# Minibinder replacements against a PPOX class F420-dependent oxidoreductase

The target is a PPOX class F420-dependent oxidoreductase from Actinomycetes.

Target sequence: MAALSASAHELIDGTNFATLATIQPDGQPQLSVVWVTREGDDVLISTLEGRRKHLNVARDPRVTLLIHPLGNAYSYLEIRGTATQSPEGGRELIDALSVKYTGEPYSADKPGDVRVVVRVTPERVVERN

Starting binder sequence: GNFNEGNLPGADRKELKKLRREFKRVRKALVDEVEKQMDDDTAEQAILLILSIQTKNMSPSQVRSAIRQLRRQLRQVKRTGTVSFQVLFQLIMQ

In silico complex, binder last:
């Protein structure tokens, strides 16, 4: 496990976007842009059951996150870690993320959608300022 | 971004509130069309950007401009099945 610095916390706590890399069945990375928050040093991401990133993590829990301050490509936080997934707290998380990024609870889900908490435990951390 | 609505006269605050409601309606319509037209993974990415556009720091003229741009994106998605991520990101950064 790797500890996150105060500056890493600030980056995750802000309204910056993260790129999440997950591993495809053939080993090729699959990238997507995500909202992030944290509990302590764990990074939390919301997805839907059945999405590519959900399926990839279920098969291979290794993930990488890359986060830039908004508008600054030369500063970044890279986190390599292992993800766990659970539907427990999934609605609460997507609503909290939506309030953080948009000011309102999340309204785009359809009946039958199952929100999944993806919890990333950091194992290696790189910061560049 | 630097607009502070607290300094508006009451009639202008009422107009801003009306514009924000219209913005939310157009944003919802765009989300719905993106979900209809695009594959699940691409739609998820577009929806993340669309929902990240906030009006709390926009002046009334900025909100009106954002509504026009979202309506253009809605027409584009209906016609082509695609949305401009560049336009969405520019709206986020305002």
């Amino acid at each position: 496990m790797a500890a996150l610095s105060a500056s890493a916390h600030e980056l995750i706590d802000g309204t910056n976007f993260a790129t999440l890399a997950t591993i495809q069945p053939d080993g090729q990375p699959q990238l997507s842009v995500v909202w992030v928050t944290r509990e302590g040093d764990d990074v939390l991401i919301s997805t839907l059951e059945g999405r590519r990133k959900h399926l990839n993590v279920a098969r291979d829990p290794r993930v990488t996150l890359l986060i830039h301050p908004l508008g600054n490509a030369y500063s970044y936080l890279e986190i390599r870690g292992t993800a766990t997934q659970s539907p427990e707290g999934g609605r609460e998380l997507i609503d909290a993320l939506s309030v953080k990024y948009t000011g309102e609870p999340y309204s785009a889900d359809k009946p039958g959608d199952v929100r999944v908490v993806v919890r990333v435990t950091p194992e290696r951390v790189v910061e560049r300022n | 971004g630097n607009f502070n609505e607290g300094n508006l006269p009451g009639a202008d605050r009422k107009e801003l509130k009306k514009l924000r409601r219209e913005f939310k309606r157009v944003r919802k319509a765009l989300v719905d069309e993106v979900e209809k037209q695009m594959d699940d993974d691409t739609a998820e990415q577009a929806i993340l950007l669309i929902l990240s556009i906030q009006t709390k720091n926009m002046s009334p003229s900025q909100v009106r401009s954002a509504i026009r741009q979202l309506r253009r994106q809605l027409r584009q998605v209906k016609r082509t099945g695609t949305v401009s991520f560049q336009v969405l990101f520019q709206l986020i950064m305002q």

All structures and binding outcomes described here are computed predictions, and none has been measured experimentally.

## The target's basic residues and the Y106 region

The binder mutant E35→Q/E44→K is predicted to impair binding severely. In the starting design, E35 on helix 1 rests against target K110, and E44 on helix 2 forms salt bridges with target R51 and K53. The mutant cannot be placed reliably on the target. A lysine facing those basic residues plausibly turns attraction into repulsion, although this pair does not separate the two replacements.

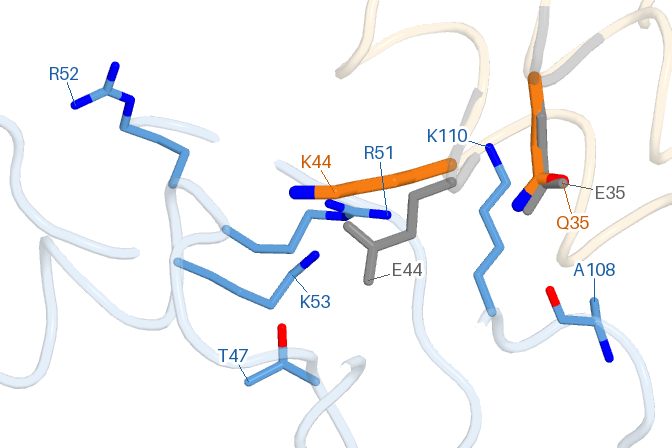
E35→Q/E44→K laid onto the earlier design's pose near target R51, K53 and K110, with old side chains gray, new ones orange and target residues blue. The close-ups each come from a single predicted structure, whose polar contacts are dashed; some don't hold up in repeat predictions, and the text doesn't count them.

D40→K is predicted to be harmless, with no clear gain. Like the aspartate, the helix 2 lysine lies against target R51, now bringing like charges together. Charge seems to matter little here, and the starting design remains the running best.

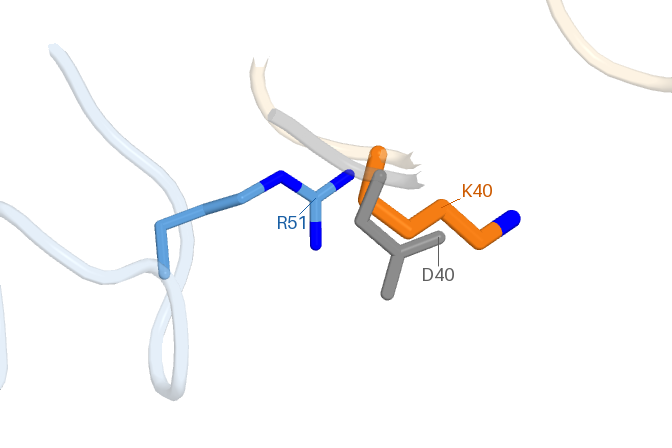
D40→K beside target R51.

E35→D/Q54→F underperforms in silico. The first replacement shortens the side chain touching target K110. The second removes a loop glutamine that touches target T102 and hydrogen-bonds to the backbone of Y101, a bond phenylalanine's side chain cannot make. With no dependable model of the complex, either could be responsible.

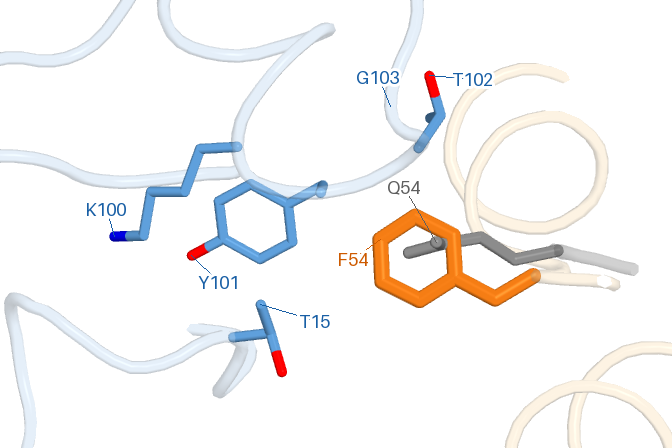
Q54→F near target Y101 and T102.

R27→W/L51→Q is predicted to impair binding and is set aside. Binder R27, on helix 1, has no stable contact to lose, whereas L51, on helix 2, leans on target Y106. A polar amide may suit that aromatic ring less well than leucine, but the mutant's placement is uncertain and the added tryptophan could also contribute.

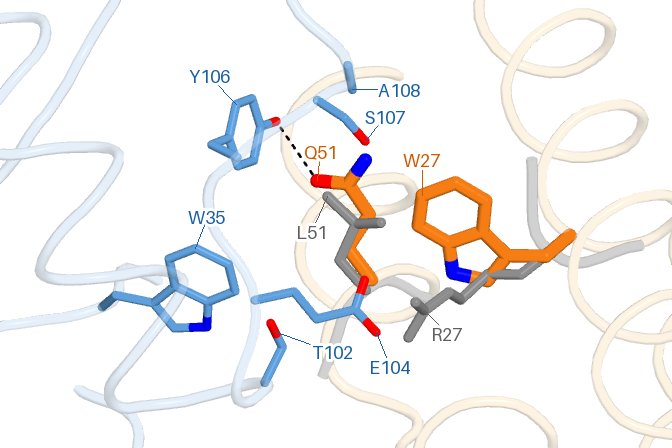
R27→W/L51→Q near target W35, E104 and Y106.

With R27→A/D40→N, predicted binding is essentially unchanged, and neither replacement is kept. Binder position 27 still makes no lasting contact. N40 stays against target R51 and adds a hydrogen bond to it through the binder backbone, without evident benefit.

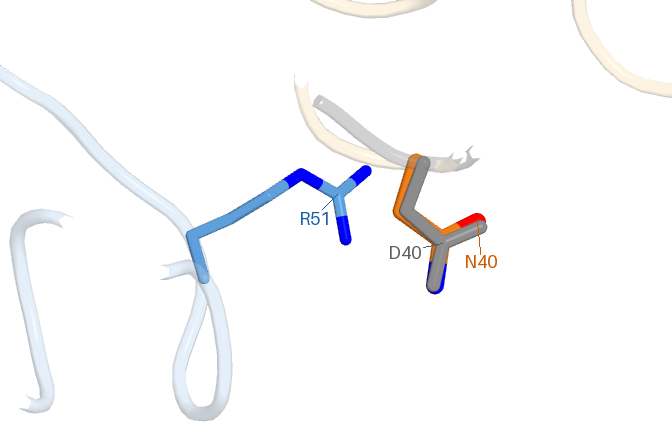
D40→N beside target R51.

L51→G underperforms the running best in silico. Glycine removes the side chain that meets target Y106, and the binding arrangement becomes uncertain. Lost hydrophobic contact would fit both this mutant and the one carrying glutamine, though glycine may also loosen helix 2.

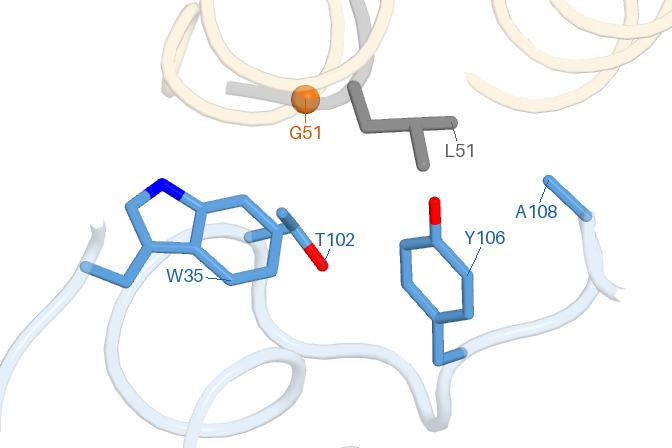
L51→G near target W35 and Y106.

## The S32–V33 strand and surrounding contacts

Q45→E is predicted to improve binding and becomes the running best. The helix 2 glutamine touches target S32 and V33 and hydrogen-bonds to the V33 backbone, while glutamate retains only the S32 contact. Elsewhere, binder E44 gains a salt bridge with target R115, and binder L48 loses touch with target F17. The new charge pairing may outweigh the losses, but the contacts at position 45 do not themselves explain the gain.

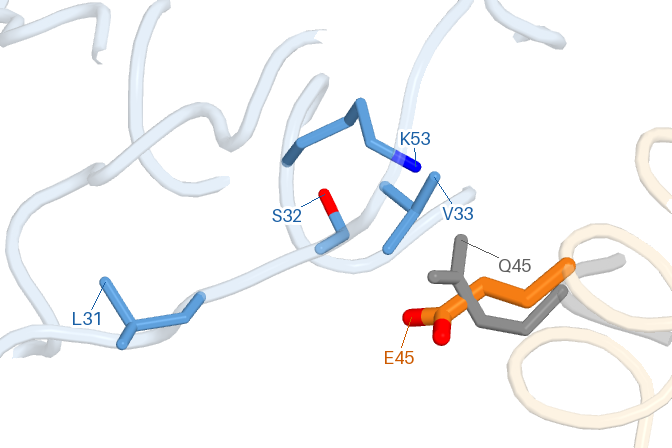
Q45→E near target S32, V33 and K53.

D41→W is predicted to be harmful. In the running best, this helix 2 aspartate only grazes target R51 and R52, whereas tryptophan lies against target Q30 and R52. The added contact does not pay off, perhaps because a small acid suits these basic surroundings better than a bulky ring.

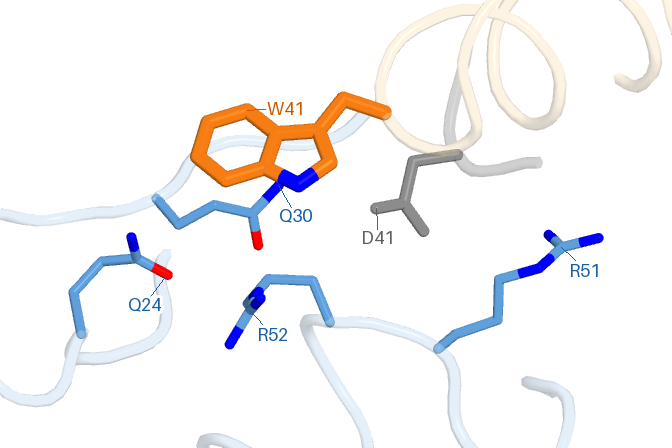
D41→W near target Q30, R51 and R52.

M93→A leaves predicted binding about level and is not retained. Alanine gives up the helix 4 methionine's contact with target L70, and binder E44 no longer rests against target R51. Both contacts appear dispensable in this background.

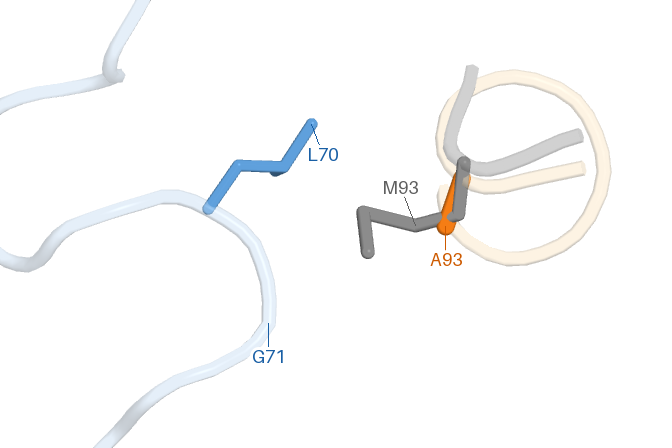
M93→A near target L70 and G71.

E35→Q outperforms the running best in silico and is carried forward. The glutamate only brushes target A108 and K110. Glutamine settles against K110 and hydrogen-bonds to the A108 backbone, while binder E44 loses its side-by-side contact with target R51. Unlike a carboxylate, an amide can donate a hydrogen bond to a backbone carbonyl, which may explain the gain. This also points to E44→K as the likely liability in the first mutant, although the backgrounds differ.

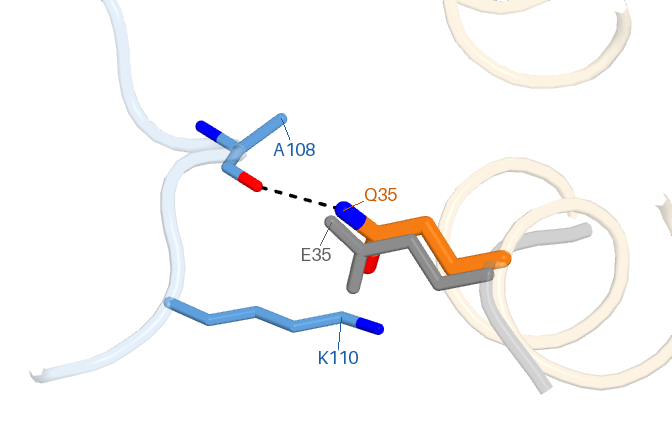
E35→Q beside target A108 and K110.

For I47→N/M93→A, the prediction is impaired binding. Binder I47, on helix 2, lightly touches target Y106 and A108, while asparagine holds no stable contact. A93 again loses target L70. Since M93→A alone was neutral in a similar background, suspicion falls on the polar residue at 47.

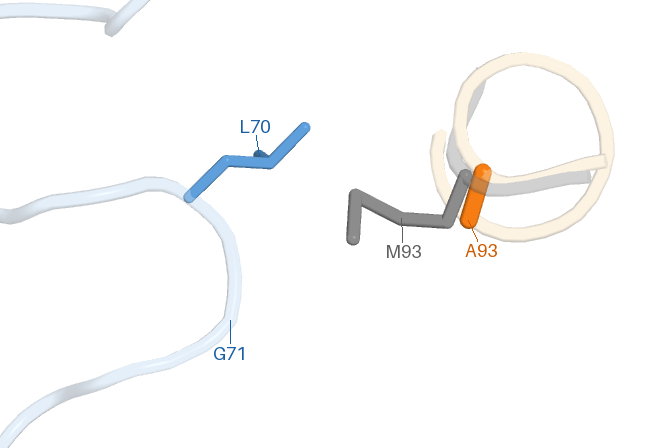
M93→A, from the I47→N/M93→A mutant, near target L70 and G71.

D40→K/E45→Q is predicted to be helpful, and the pair enters the running best. Binder K40 stays against target R51 and hydrogen-bonds to it through the binder backbone, despite their like charges. The restored Q45 keeps target S32 and recovers the bond to the V33 backbone. Binder D41 now touches target R52 and bonds to its backbone, while binder E44 trades its salt bridge with target R51 for a hydrogen bond to T47.

Earlier, D40→K alone was neutral and glutamate was preferred at 45. The benefit therefore seems to depend on the combination or on the Q35 background, and neither replacement can take sole credit.

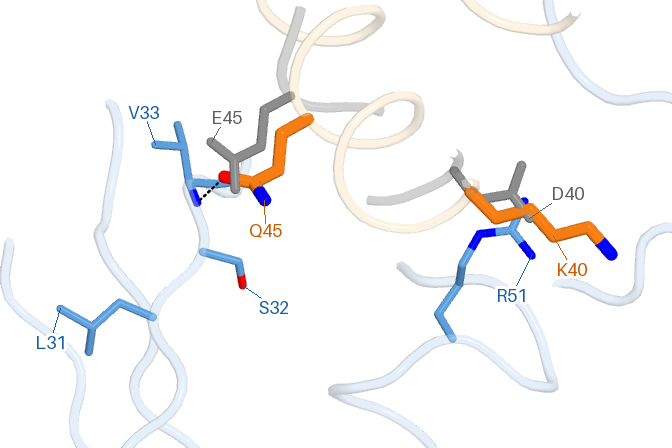
D40→K/E45→Q near target S32, V33 and R51.

Q45→N is predicted to impair binding. The shorter amide still bonds to the backbone of target V33 but no longer reaches S32. Binder K40 loses its hydrogen bond to target R51, binder D41 its contact with target R52, and binder E44 its bond to target T47. E44 does regain the R51 salt bridge, and binder Q54 bonds to the backbone of target T102. Side-chain length may help seat helix 2, since both glutamine and glutamate reach S32.

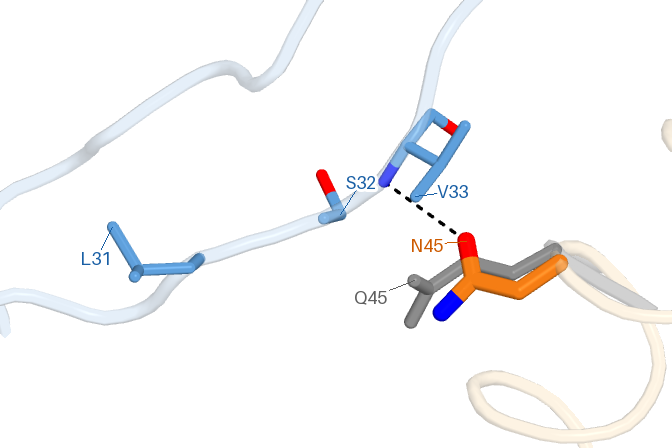
Q45→N beside target L31, S32 and V33.

## The hydrophobic surface around target F17 and W35

L49→T/F89→L underperforms by a wide margin in silico. On helix 2, L49 lies against target F17, which threonine scarcely reaches. On helix 4, the change to leucine exchanges contact with target L70 for contact with F17. Binder E44 also loses target T47, and binder Q45 loses target S32. A renewed salt bridge from E44 to target R51 and a bond from binder Q54 to the backbone of target Y101 do not compensate. Poorer hydrophobic coverage is a plausible cause, but the replacements are not tested separately.

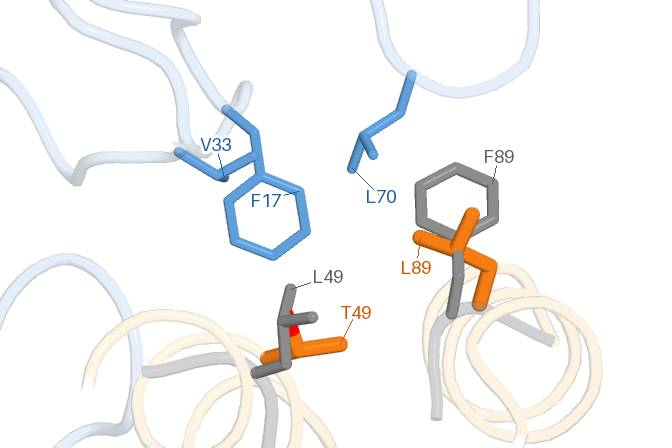
L49→T/F89→L near target F17, V33 and L70.

L48→H/S52→N is predicted to be very harmful. In the running best, binder L48 sits against target V34 and W35, while binder S52 touches target F17 and hydrogen-bonds to W35. The mutant yields no trustworthy bound structure. A polar ring may fit the leucine's site poorly, or asparagine may be ill-shaped for the hydroxyl's role.

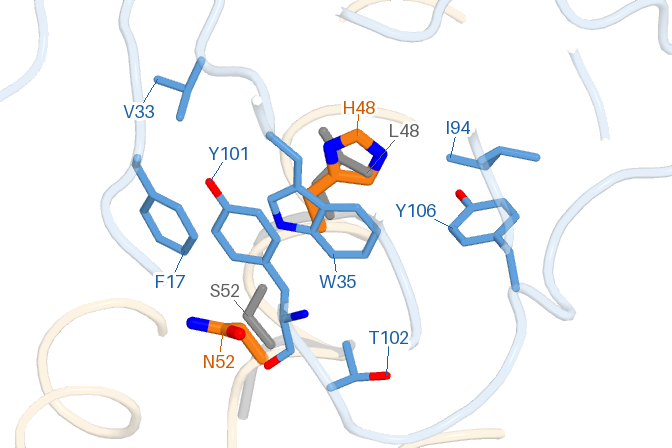
L48→H/S52→N near target F17, V33 and W35.

I47→V/S52→T is predicted to improve binding and becomes the running best. Valine keeps the contact that isoleucine makes with target Y106 in the preceding design. Threonine, like serine, touches target F17 and hydrogen-bonds to W35. A subtly better fit is possible, but the unchanged contacts do not explain the gain.

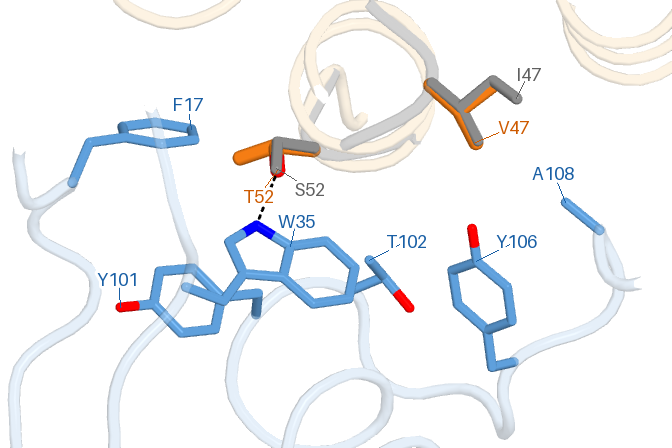
I47→V/S52→T near target F17, W35 and Y106.

F89→Y makes no appreciable difference in silico and is not adopted. Tyrosine preserves the contact with target L70 and also reaches F17, suggesting that either aromatic ring serves here.

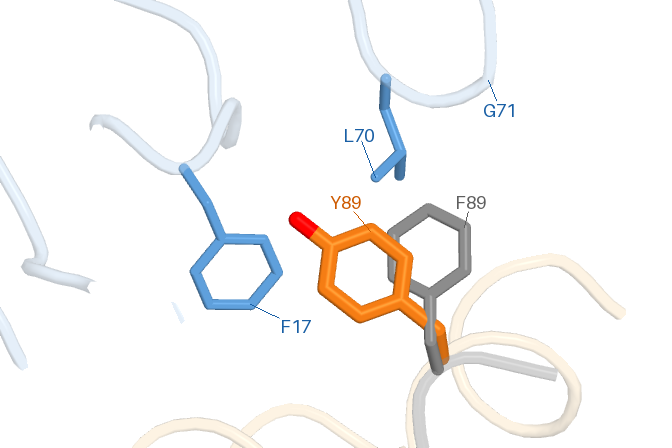
F89→Y near target F17, L70 and G71.

A11→P/T52→S is predicted to be harmless but no better, so the running best stands. Binder position 11, in helix 1, has no persistent target contact in either form. S52 keeps the contact with target F17 and the bond to W35. This hints that V47 contributed more than T52 to the earlier gain, though the accompanying proline prevents a clean comparison.

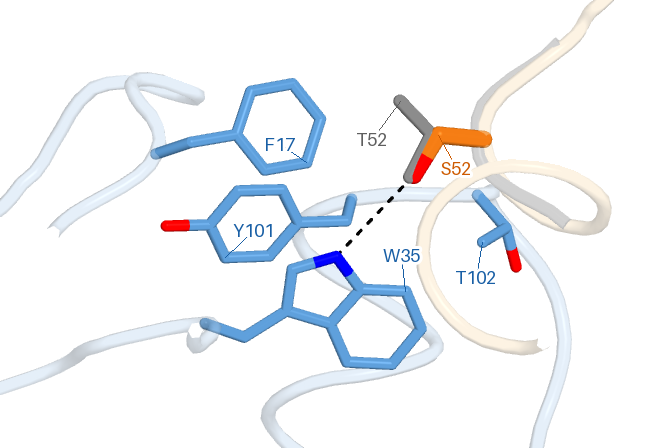
T52→S near target F17 and W35.

## The whole interface

The best design overall carries E35→Q/D40→K/I47→V/S52→T, with position 45 back at its original glutamine. It far outperforms the starting design in silico, and its interface is modelled with confidence.

Final binder sequence: GNFNEGNLPGADRKELKKLRREFKRVRKALVDEVQKQMDKDTAEQAVLLILTIQTKNMSPSQVRSAIRQLRRQLRQVKRTGTVSFQVLFQLIMQ

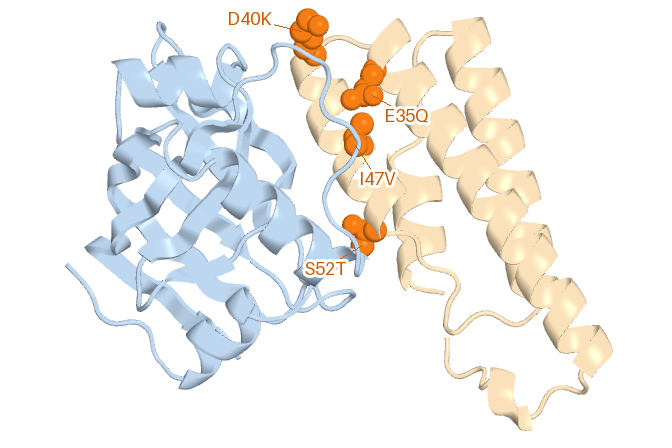
The whole final complex, with the target pale blue, the binder pale orange and side chains that differ from the start shown as orange spheres.

The predictions favor a binder whose helix 2 carries the interface with a hydrophobic face: leucines at 48, 49 and 51 against target V34, W35, F17 and Y106, and valine at 47 beside Y106. Position 52 suits a small hydroxyl side chain, serine or threonine, that can bond to target W35.

Around that face, the favored binder residues are acids at 41 and 44 near target R51, R52 and K53, and glutamines at 35 and 45 that reach the backbone of target A108 and V33. The preference at 45 depends on context. An aromatic residue at 89 covers target L70, while positions 40 and 93 appear more tolerant. Binder K24 pairs with target E104 and binder I92 touches target F17, but neither is varied.

The predictions argue most directly against glycine at binder position 51, tryptophan at 41 and asparagine at 45. On evidence from paired replacements only, they also disfavor a positive charge at 44, phenylalanine at 54 and polar residues at 47, 48, 49 or 51.